Nanobody variants against a polymerase nucleotidyl transferase domain-containing protein

The starting design is a 122-residue nanobody directed at a polymerase nucleotidyl transferase domain-containing protein from Pseudomonadota. All structures and binding effects described here are computed, and none is measured.

Target sequence: MSSDSDRPALHLPARYLAIVKDILRRYLPHAEVWAYGSRVNGDHYDASDLDLVVRQPDDLTRRQPDLDEIAAAFSDSDLPILVQIVDWARIPDAFREEIEAGYMVLQRVDSSTLSPPASSTPTSAPCRSSGR

Starting nanobody: QWQLVESGGGLVQAGGSLRLSCTASGFSIRSYIMGWYRQTAGNEREWVAAIISRRFPYYADSVKGRFTISRDNAKNTVYLQMNSLKPEDTAVYYCAANWVWIGGEISSSTYWGQGTPVTVSS

Numbering runs sequentially along each chain, without an antibody scheme. In CDR1, Ser31 and Tyr32 rest against target Leu82. In CDR2, Ile52, Ser53 and Phe56 gather around target Phe95, while Arg54 and Arg55 pair with acidic target residues. In CDR3, Trp99 and Trp101 hydrogen-bond backbone to backbone with Ile85 on a target strand, Glu105 pairs with target arginines, and Ser107 through Ser109 hydrogen-bond to target Asp68. Each trial starts from the best design so far, called the parent sequence.

Trial 1 changes binder tryptophan 99 to glutamate. Besides its backbone bond, the tryptophan lies against target Ala71. The variant is predicted to be a worse binder than the parent sequence. It has no reliable modelled placement, but a plausible cost is putting a charge against a nonpolar surface.

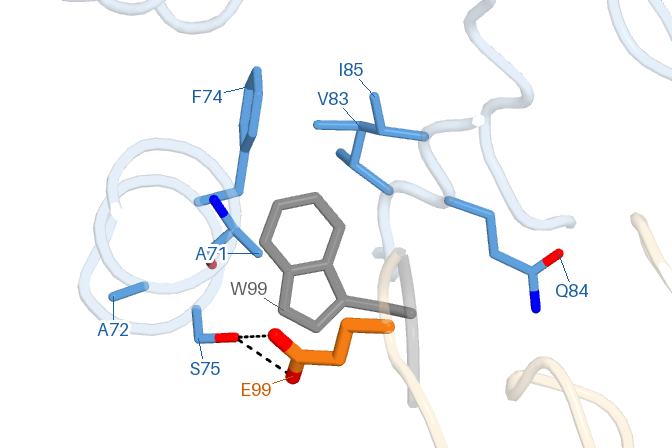
Tryptophan 99 to glutamate near target Ala71, Phe74 and Ile85, with the old side chain gray, the new one orange and target residues blue. Each close-up shows one of several predicted models, with close polar atoms joined by dashes; the description keeps to bonds found in a majority of the models.

Trial 2 changes binder phenylalanine 56 to valine. The ring sits against target Phe95 and Glu98. From what the model says, the replacement likely diminishes binding. The new contacts are uncertain, though a short, branched valine probably cannot cover this helix surface as the ring does.

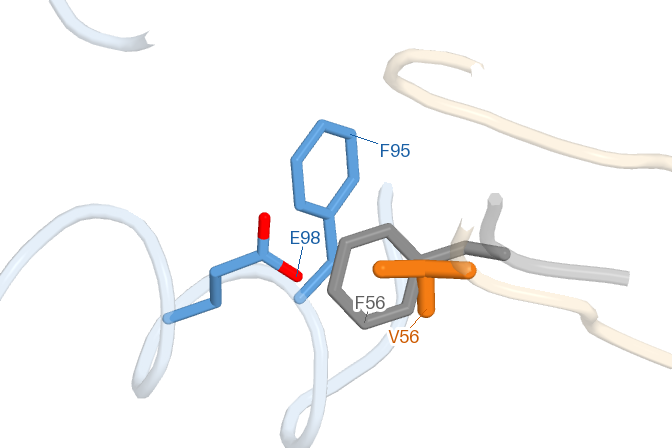
Phenylalanine 56 to valine, with target Phe95 and Glu98.

Trial 3 changes binder glutamate 105 to tryptophan. The glutamate forms salt bridges with target Arg63 and Arg90. Predicted affinity stands below that of the parent sequence. The model does not settle on a bound arrangement, and the likely problem is losing the negative charge that complements the arginines.

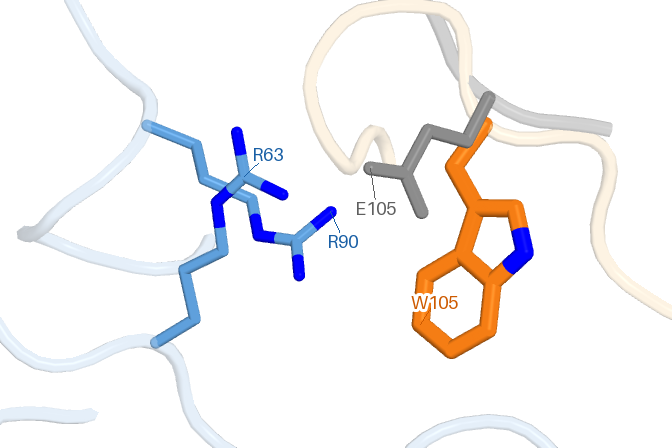
Glutamate 105 to tryptophan, laid onto the parent's pose beside target Arg63 and Arg90.

Trial 4 changes binder tryptophan 101 to lysine. The tryptophan contacts target Val86 and Arg90 and hydrogen-bonds to the backbones of Ile85 and Arg90. Relative to the parent sequence, the replacement makes the computed interaction weaker. No dependable structure emerges, but a flexible, positive lysine seems a poor substitute for a broad ring beside an arginine.

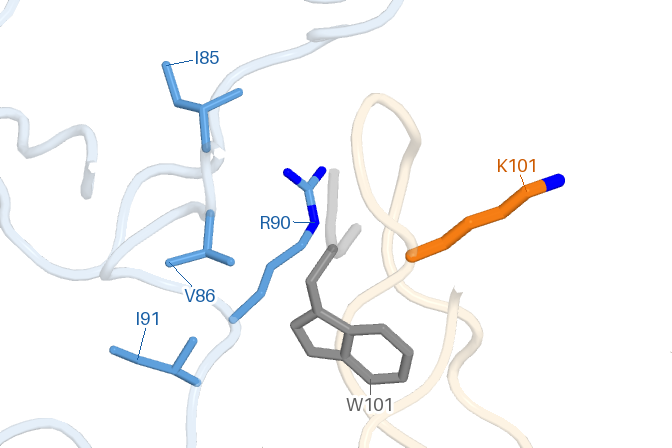
Tryptophan 101 to lysine, with target Ile85, Val86, Arg90 and Ile91.

Trial 5 changes binder serine 53 to glycine. The serine hydrogen-bonds to target Tyr36 and leans on Phe95. The variant is predicted to be a far better binder than the parent sequence, and Gly53 is carried forward. Glycine only grazes target Tyr36, Gln84 and Phe95, so its contacts do not explain the gain. Removing the side chain may relieve crowding or allow a more favorable turn in CDR2.

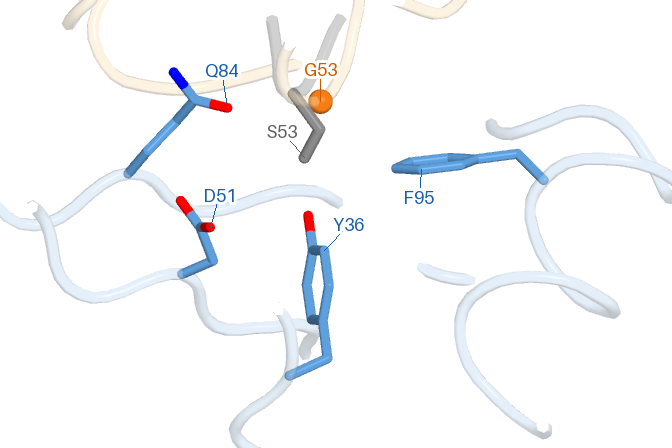
Serine 53 to glycine, with target Tyr36, Asp51, Gln84 and Phe95.

Trial 6 changes binder valine 100 to threonine. The valine rests on target Leu67. According to the model, this likely diminishes binding greatly, and the bound geometry becomes uncertain. The two side chains are similar in shape, which suggests that the cost comes from placing a hydroxyl at a hydrophobic contact.

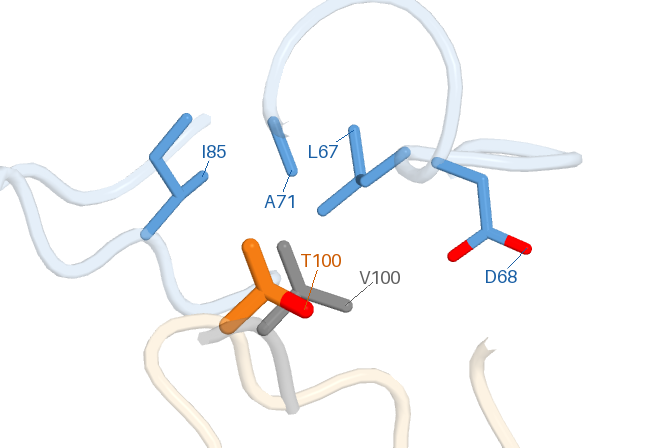
Valine 100 to threonine, with target Leu67, Asp68, Ala71 and Ile85.

Trial 7 changes binder serine 109 to lysine. The serine hydrogen-bonds to target Asp68. Computed affinity stands far below that of the parent sequence. Lysine could in principle pair with aspartate, but no convincing complex forms in the model. Its long chain may not fit where serine bonds at close range.

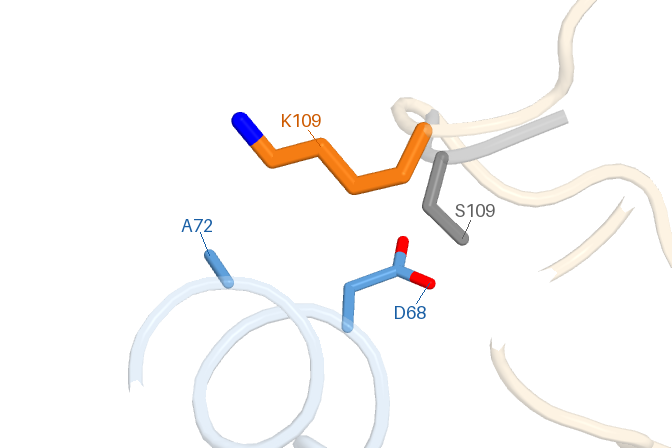
Serine 109 to lysine, with target Asp68 and Ala72.

Trial 8 changes binder isoleucine 102 to tyrosine and serine 109 to glycine. The isoleucine touches target Leu67, and the serine bonds to Asp68. Together the replacements make the predicted interaction much weaker than the parent's. The variant cannot be placed reliably. The bulkier ring, the missing serine hydroxyl or a looser loop could each contribute, and this trial does not separate them.

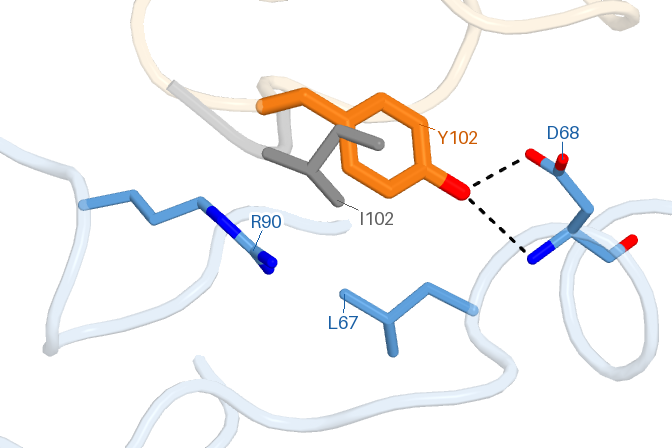
Isoleucine 102 to tyrosine, with target Leu67, Asp68 and Arg90.

Trial 9 changes binder tyrosine 32 to phenylalanine and tryptophan 101 to phenylalanine. The tyrosine lies on target Leu82. In this parent, the tryptophan covers target Val86 and bonds to the backbones of Ile85, Asp87 and Arg90. The variant is predicted to be a far worse binder than the parent sequence, with its contacts unresolved. Both positions stay aromatic but lose a hydrogen-bond donor, and either loss might matter.

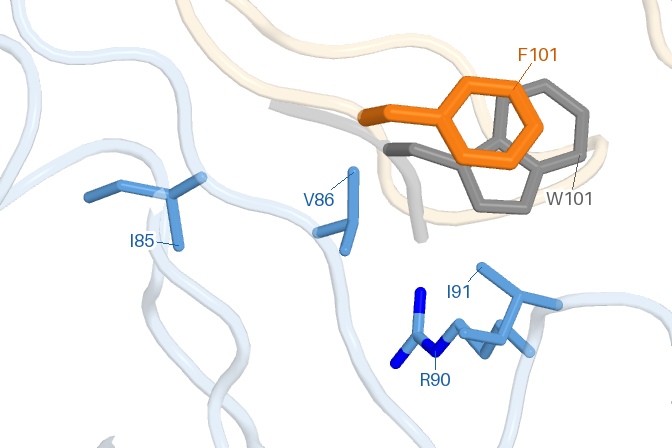
Tryptophan 101 to phenylalanine, with target Ile85, Val86, Arg90 and Ile91.

Trial 10 changes binder glycine 53 to histidine. The glycine makes only glancing contact with target Tyr36, Gln84 and Phe95. The model indicates that the replacement likely diminishes binding sharply, and it offers no trustworthy structure. With glycine favored over both serine and histidine, this position appears to need minimal bulk or glycine's backbone freedom.

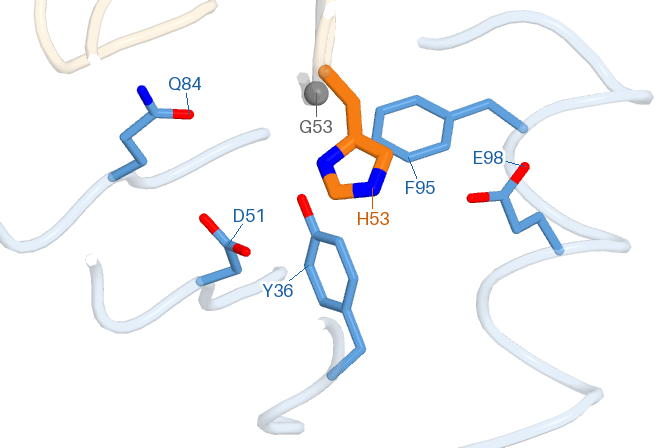
Glycine 53 to histidine, with target Tyr36, Gln84, Phe95 and Glu98.

Trial 11 changes binder arginine 55 to leucine and serine 107 to asparagine. The arginine lightly contacts target Glu98, and the serine hydrogen-bonds to target Asp68. Predicted affinity stands far below that of the parent sequence. Leu55 finds no consistent partner, and Asn107 only brushes Asp68. Elsewhere, binder Val100 gains contact with target Ala71, but binder Ser31 loses a hydrogen bond to target Asp49, and binder Arg54 loses its salt bridge to target Asp51. These polar losses probably contribute, though neither replacement can be blamed alone.

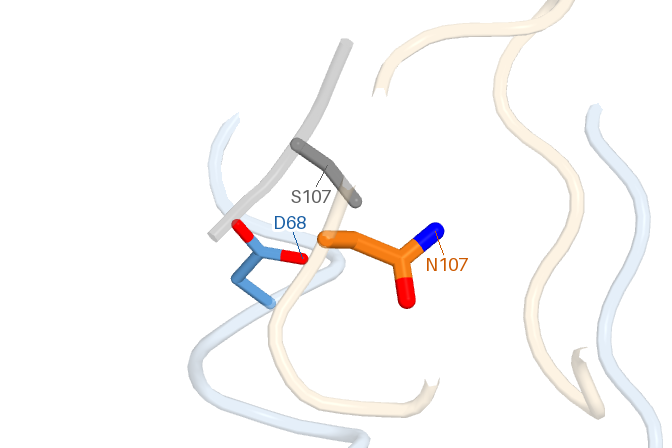
Serine 107 to asparagine, with target Asp68.

Trial 12 changes binder tryptophan 101 to leucine. The tryptophan lies over target Val86, with hydrogen bonds to the surrounding backbone. Relative to the parent sequence, the modelled interaction is much weaker, and its geometry is unclear. Hydrophobic character alone seems insufficient here. Like lysine and phenylalanine, leucine lacks the indole that combines a broad face with an NH able to reach the backbone of target Arg90.

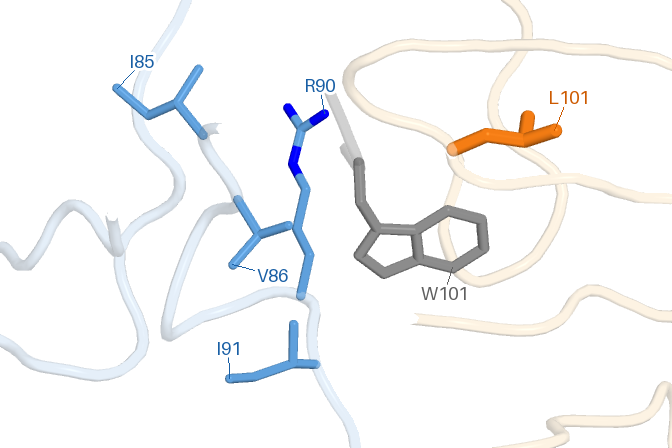
Tryptophan 101 to leucine, with target Ile85, Val86, Arg90 and Ile91.

Trial 13 changes binder glutamate 105 to asparagine. In this parent, the glutamate pairs with target Arg63. The variant is expected to be a far worse binder than the parent sequence, and it has no well-defined bound position. A small polar residue and a large aromatic one have now both fallen short, pointing to the negative charge as the useful feature.

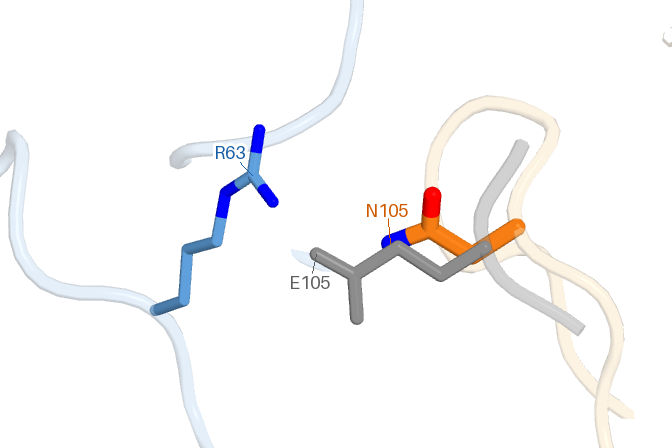
Glutamate 105 to asparagine, with target Arg63.

Trial 14 changes binder glycine 103 to valine. The glycine just reaches target Arg90. From what the model says, the replacement likely diminishes binding by a wide margin. The new contacts are unresolved, and the faint original one does not explain the drop. Valine may crowd the arginine or strain the CDR3 turn.

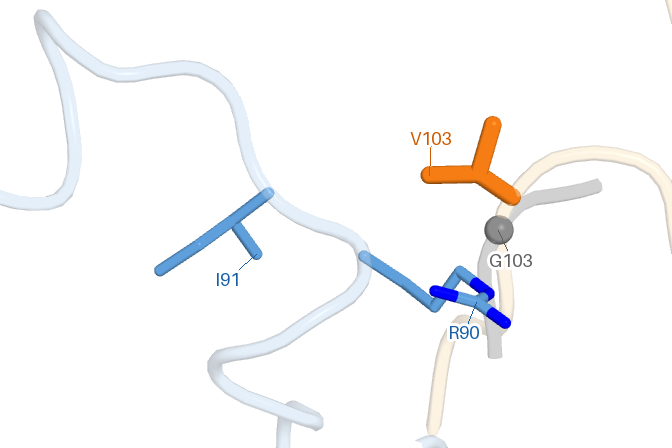
Glycine 103 to valine, laid onto the parent's pose beside target Arg90 and Ile91.

Trial 15 changes binder tryptophan 99 to phenylalanine. The tryptophan still contacts target Ala71 and bonds through its backbone to Ile85. Predicted affinity stands about level with that of the parent sequence, which is retained. Phe99 keeps the backbone bond and rests against target Leu82 instead, apparently trading one nonpolar contact for another of similar worth.

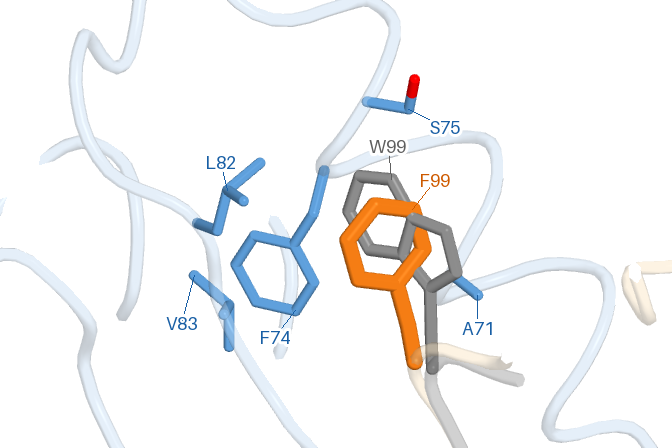
Tryptophan 99 to phenylalanine, with target Ala71, Phe74 and Leu82.

Trial 16 changes binder tryptophan 99 to leucine, starting from the same contacts with target Ala71 and Ile85. Relative to the parent sequence, the replacement makes the predicted interaction much stronger, and Leu99 is carried forward with Gly53. Leucine keeps the backbone bond and meets target Leu82, just as phenylalanine does, so the contacts do not explain their difference. A compact aliphatic group may fit better than either ring while avoiding glutamate's charge.

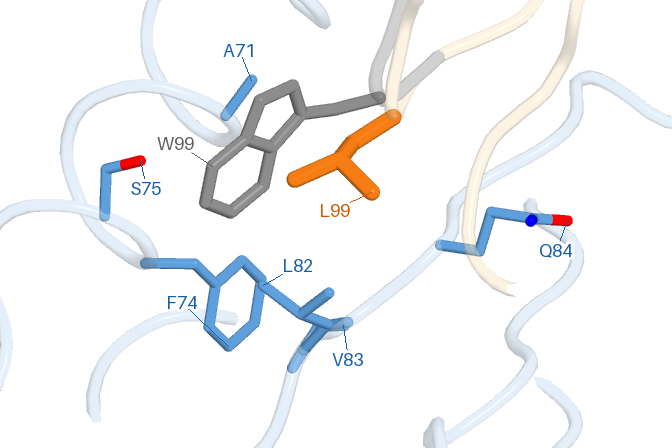
Tryptophan 99 to leucine, with target Ala71, Phe74, Leu82 and Val83.

Trial 17 changes binder isoleucine 102 to lysine. The isoleucine sits against target Leu67. The variant is predicted to be about as good a binder as the parent sequence and is not kept. Lys102 maintains that contact and adds a salt bridge to target Asp68, but it also approaches the positive target Arg63, and binder Ser31 loses its bond to target Asp49. The gains and costs plausibly cancel.

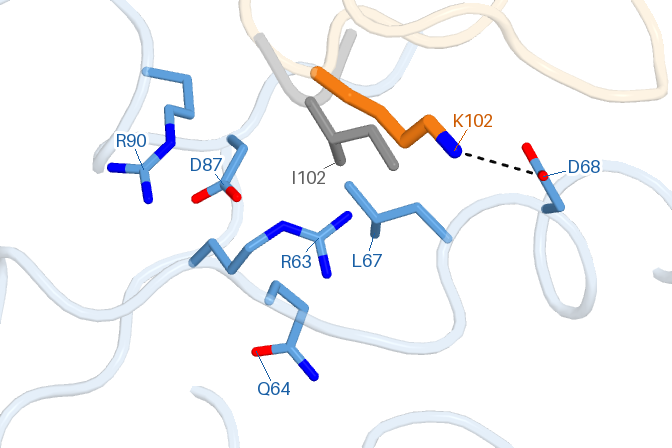
Isoleucine 102 to lysine, with target Arg63, Leu67 and Asp68.

Trial 18 changes binder isoleucine 29 to valine and isoleucine 52 to leucine. Ile29 has no persistent target contact, while Ile52 touches target Phe95. According to the model, the pair likely enhances binding over the parent sequence, and both are kept. Val29 still has no regular partner, and Leu52 reaches target Ile91 as well as Phe95. The hydrogen bond from binder Ser31 to target Asp49 is lost, as is the salt bridge from binder Arg55 to target Glu98. Broader hydrophobic packing may outweigh these losses, but neither replacement is tested alone.

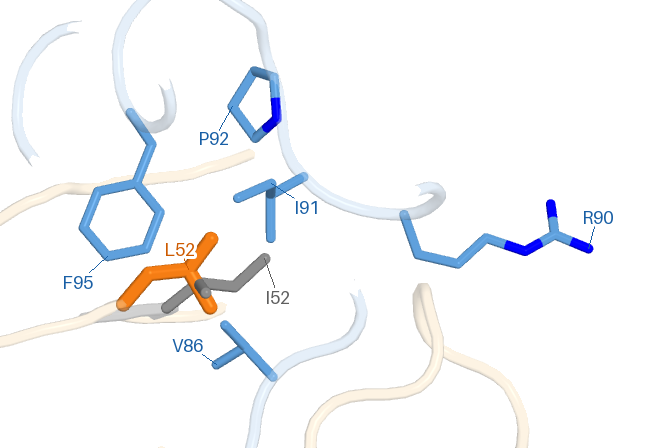
Isoleucine 52 to leucine, with target Ile91, Pro92 and Phe95.

The best design of the series carries Val29, Leu52, Gly53 and Leu99. It is predicted to bind far better than the starting design, and its interface is modelled with confidence.

Final nanobody: QWQLVESGGGLVQAGGSLRLSCTASGFSVRSYIMGWYRQTAGNEREWVAAILGRRFPYYADSVKGRFTISRDNAKNTVYLQMNSLKPEDTAVYYCAANLVWIGGEISSSTYWGQGTPVTVSS

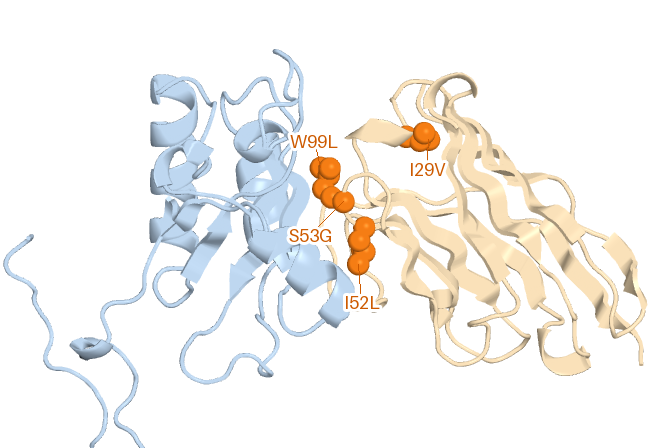
The whole final complex, with the target pale blue, the binder pale orange and side chains that differ from the start as orange spheres.

Against this target, the predictions favor a CDR3 that pairs its backbone with the target strand at Ile85 and Asp87 and presents well-fitted nonpolar side chains. That means leucine at binder position 99 against target Leu82, valine at 100 against Leu67, and tryptophan at 101 over Val86. Nearby, they favor glutamate at binder position 105 for target Arg63 and Arg90, glycine at 103, and retaining the serines at 107 to 109 near target Asp68. Binder position 102 accepts isoleucine or lysine, both of which contact Leu67.

In CDR2, the predictions favor glycine at 53 and phenylalanine at 56 beside target Phe95. Leucine at 52 also appears suitable, though its support comes only from a paired replacement. The changes to avoid in the binder are a negative charge at 99, a hydroxyl at 100, loss of the indole at 101 or the charge at 105, a small side chain at 56, and added bulk at 53, 103 or 109.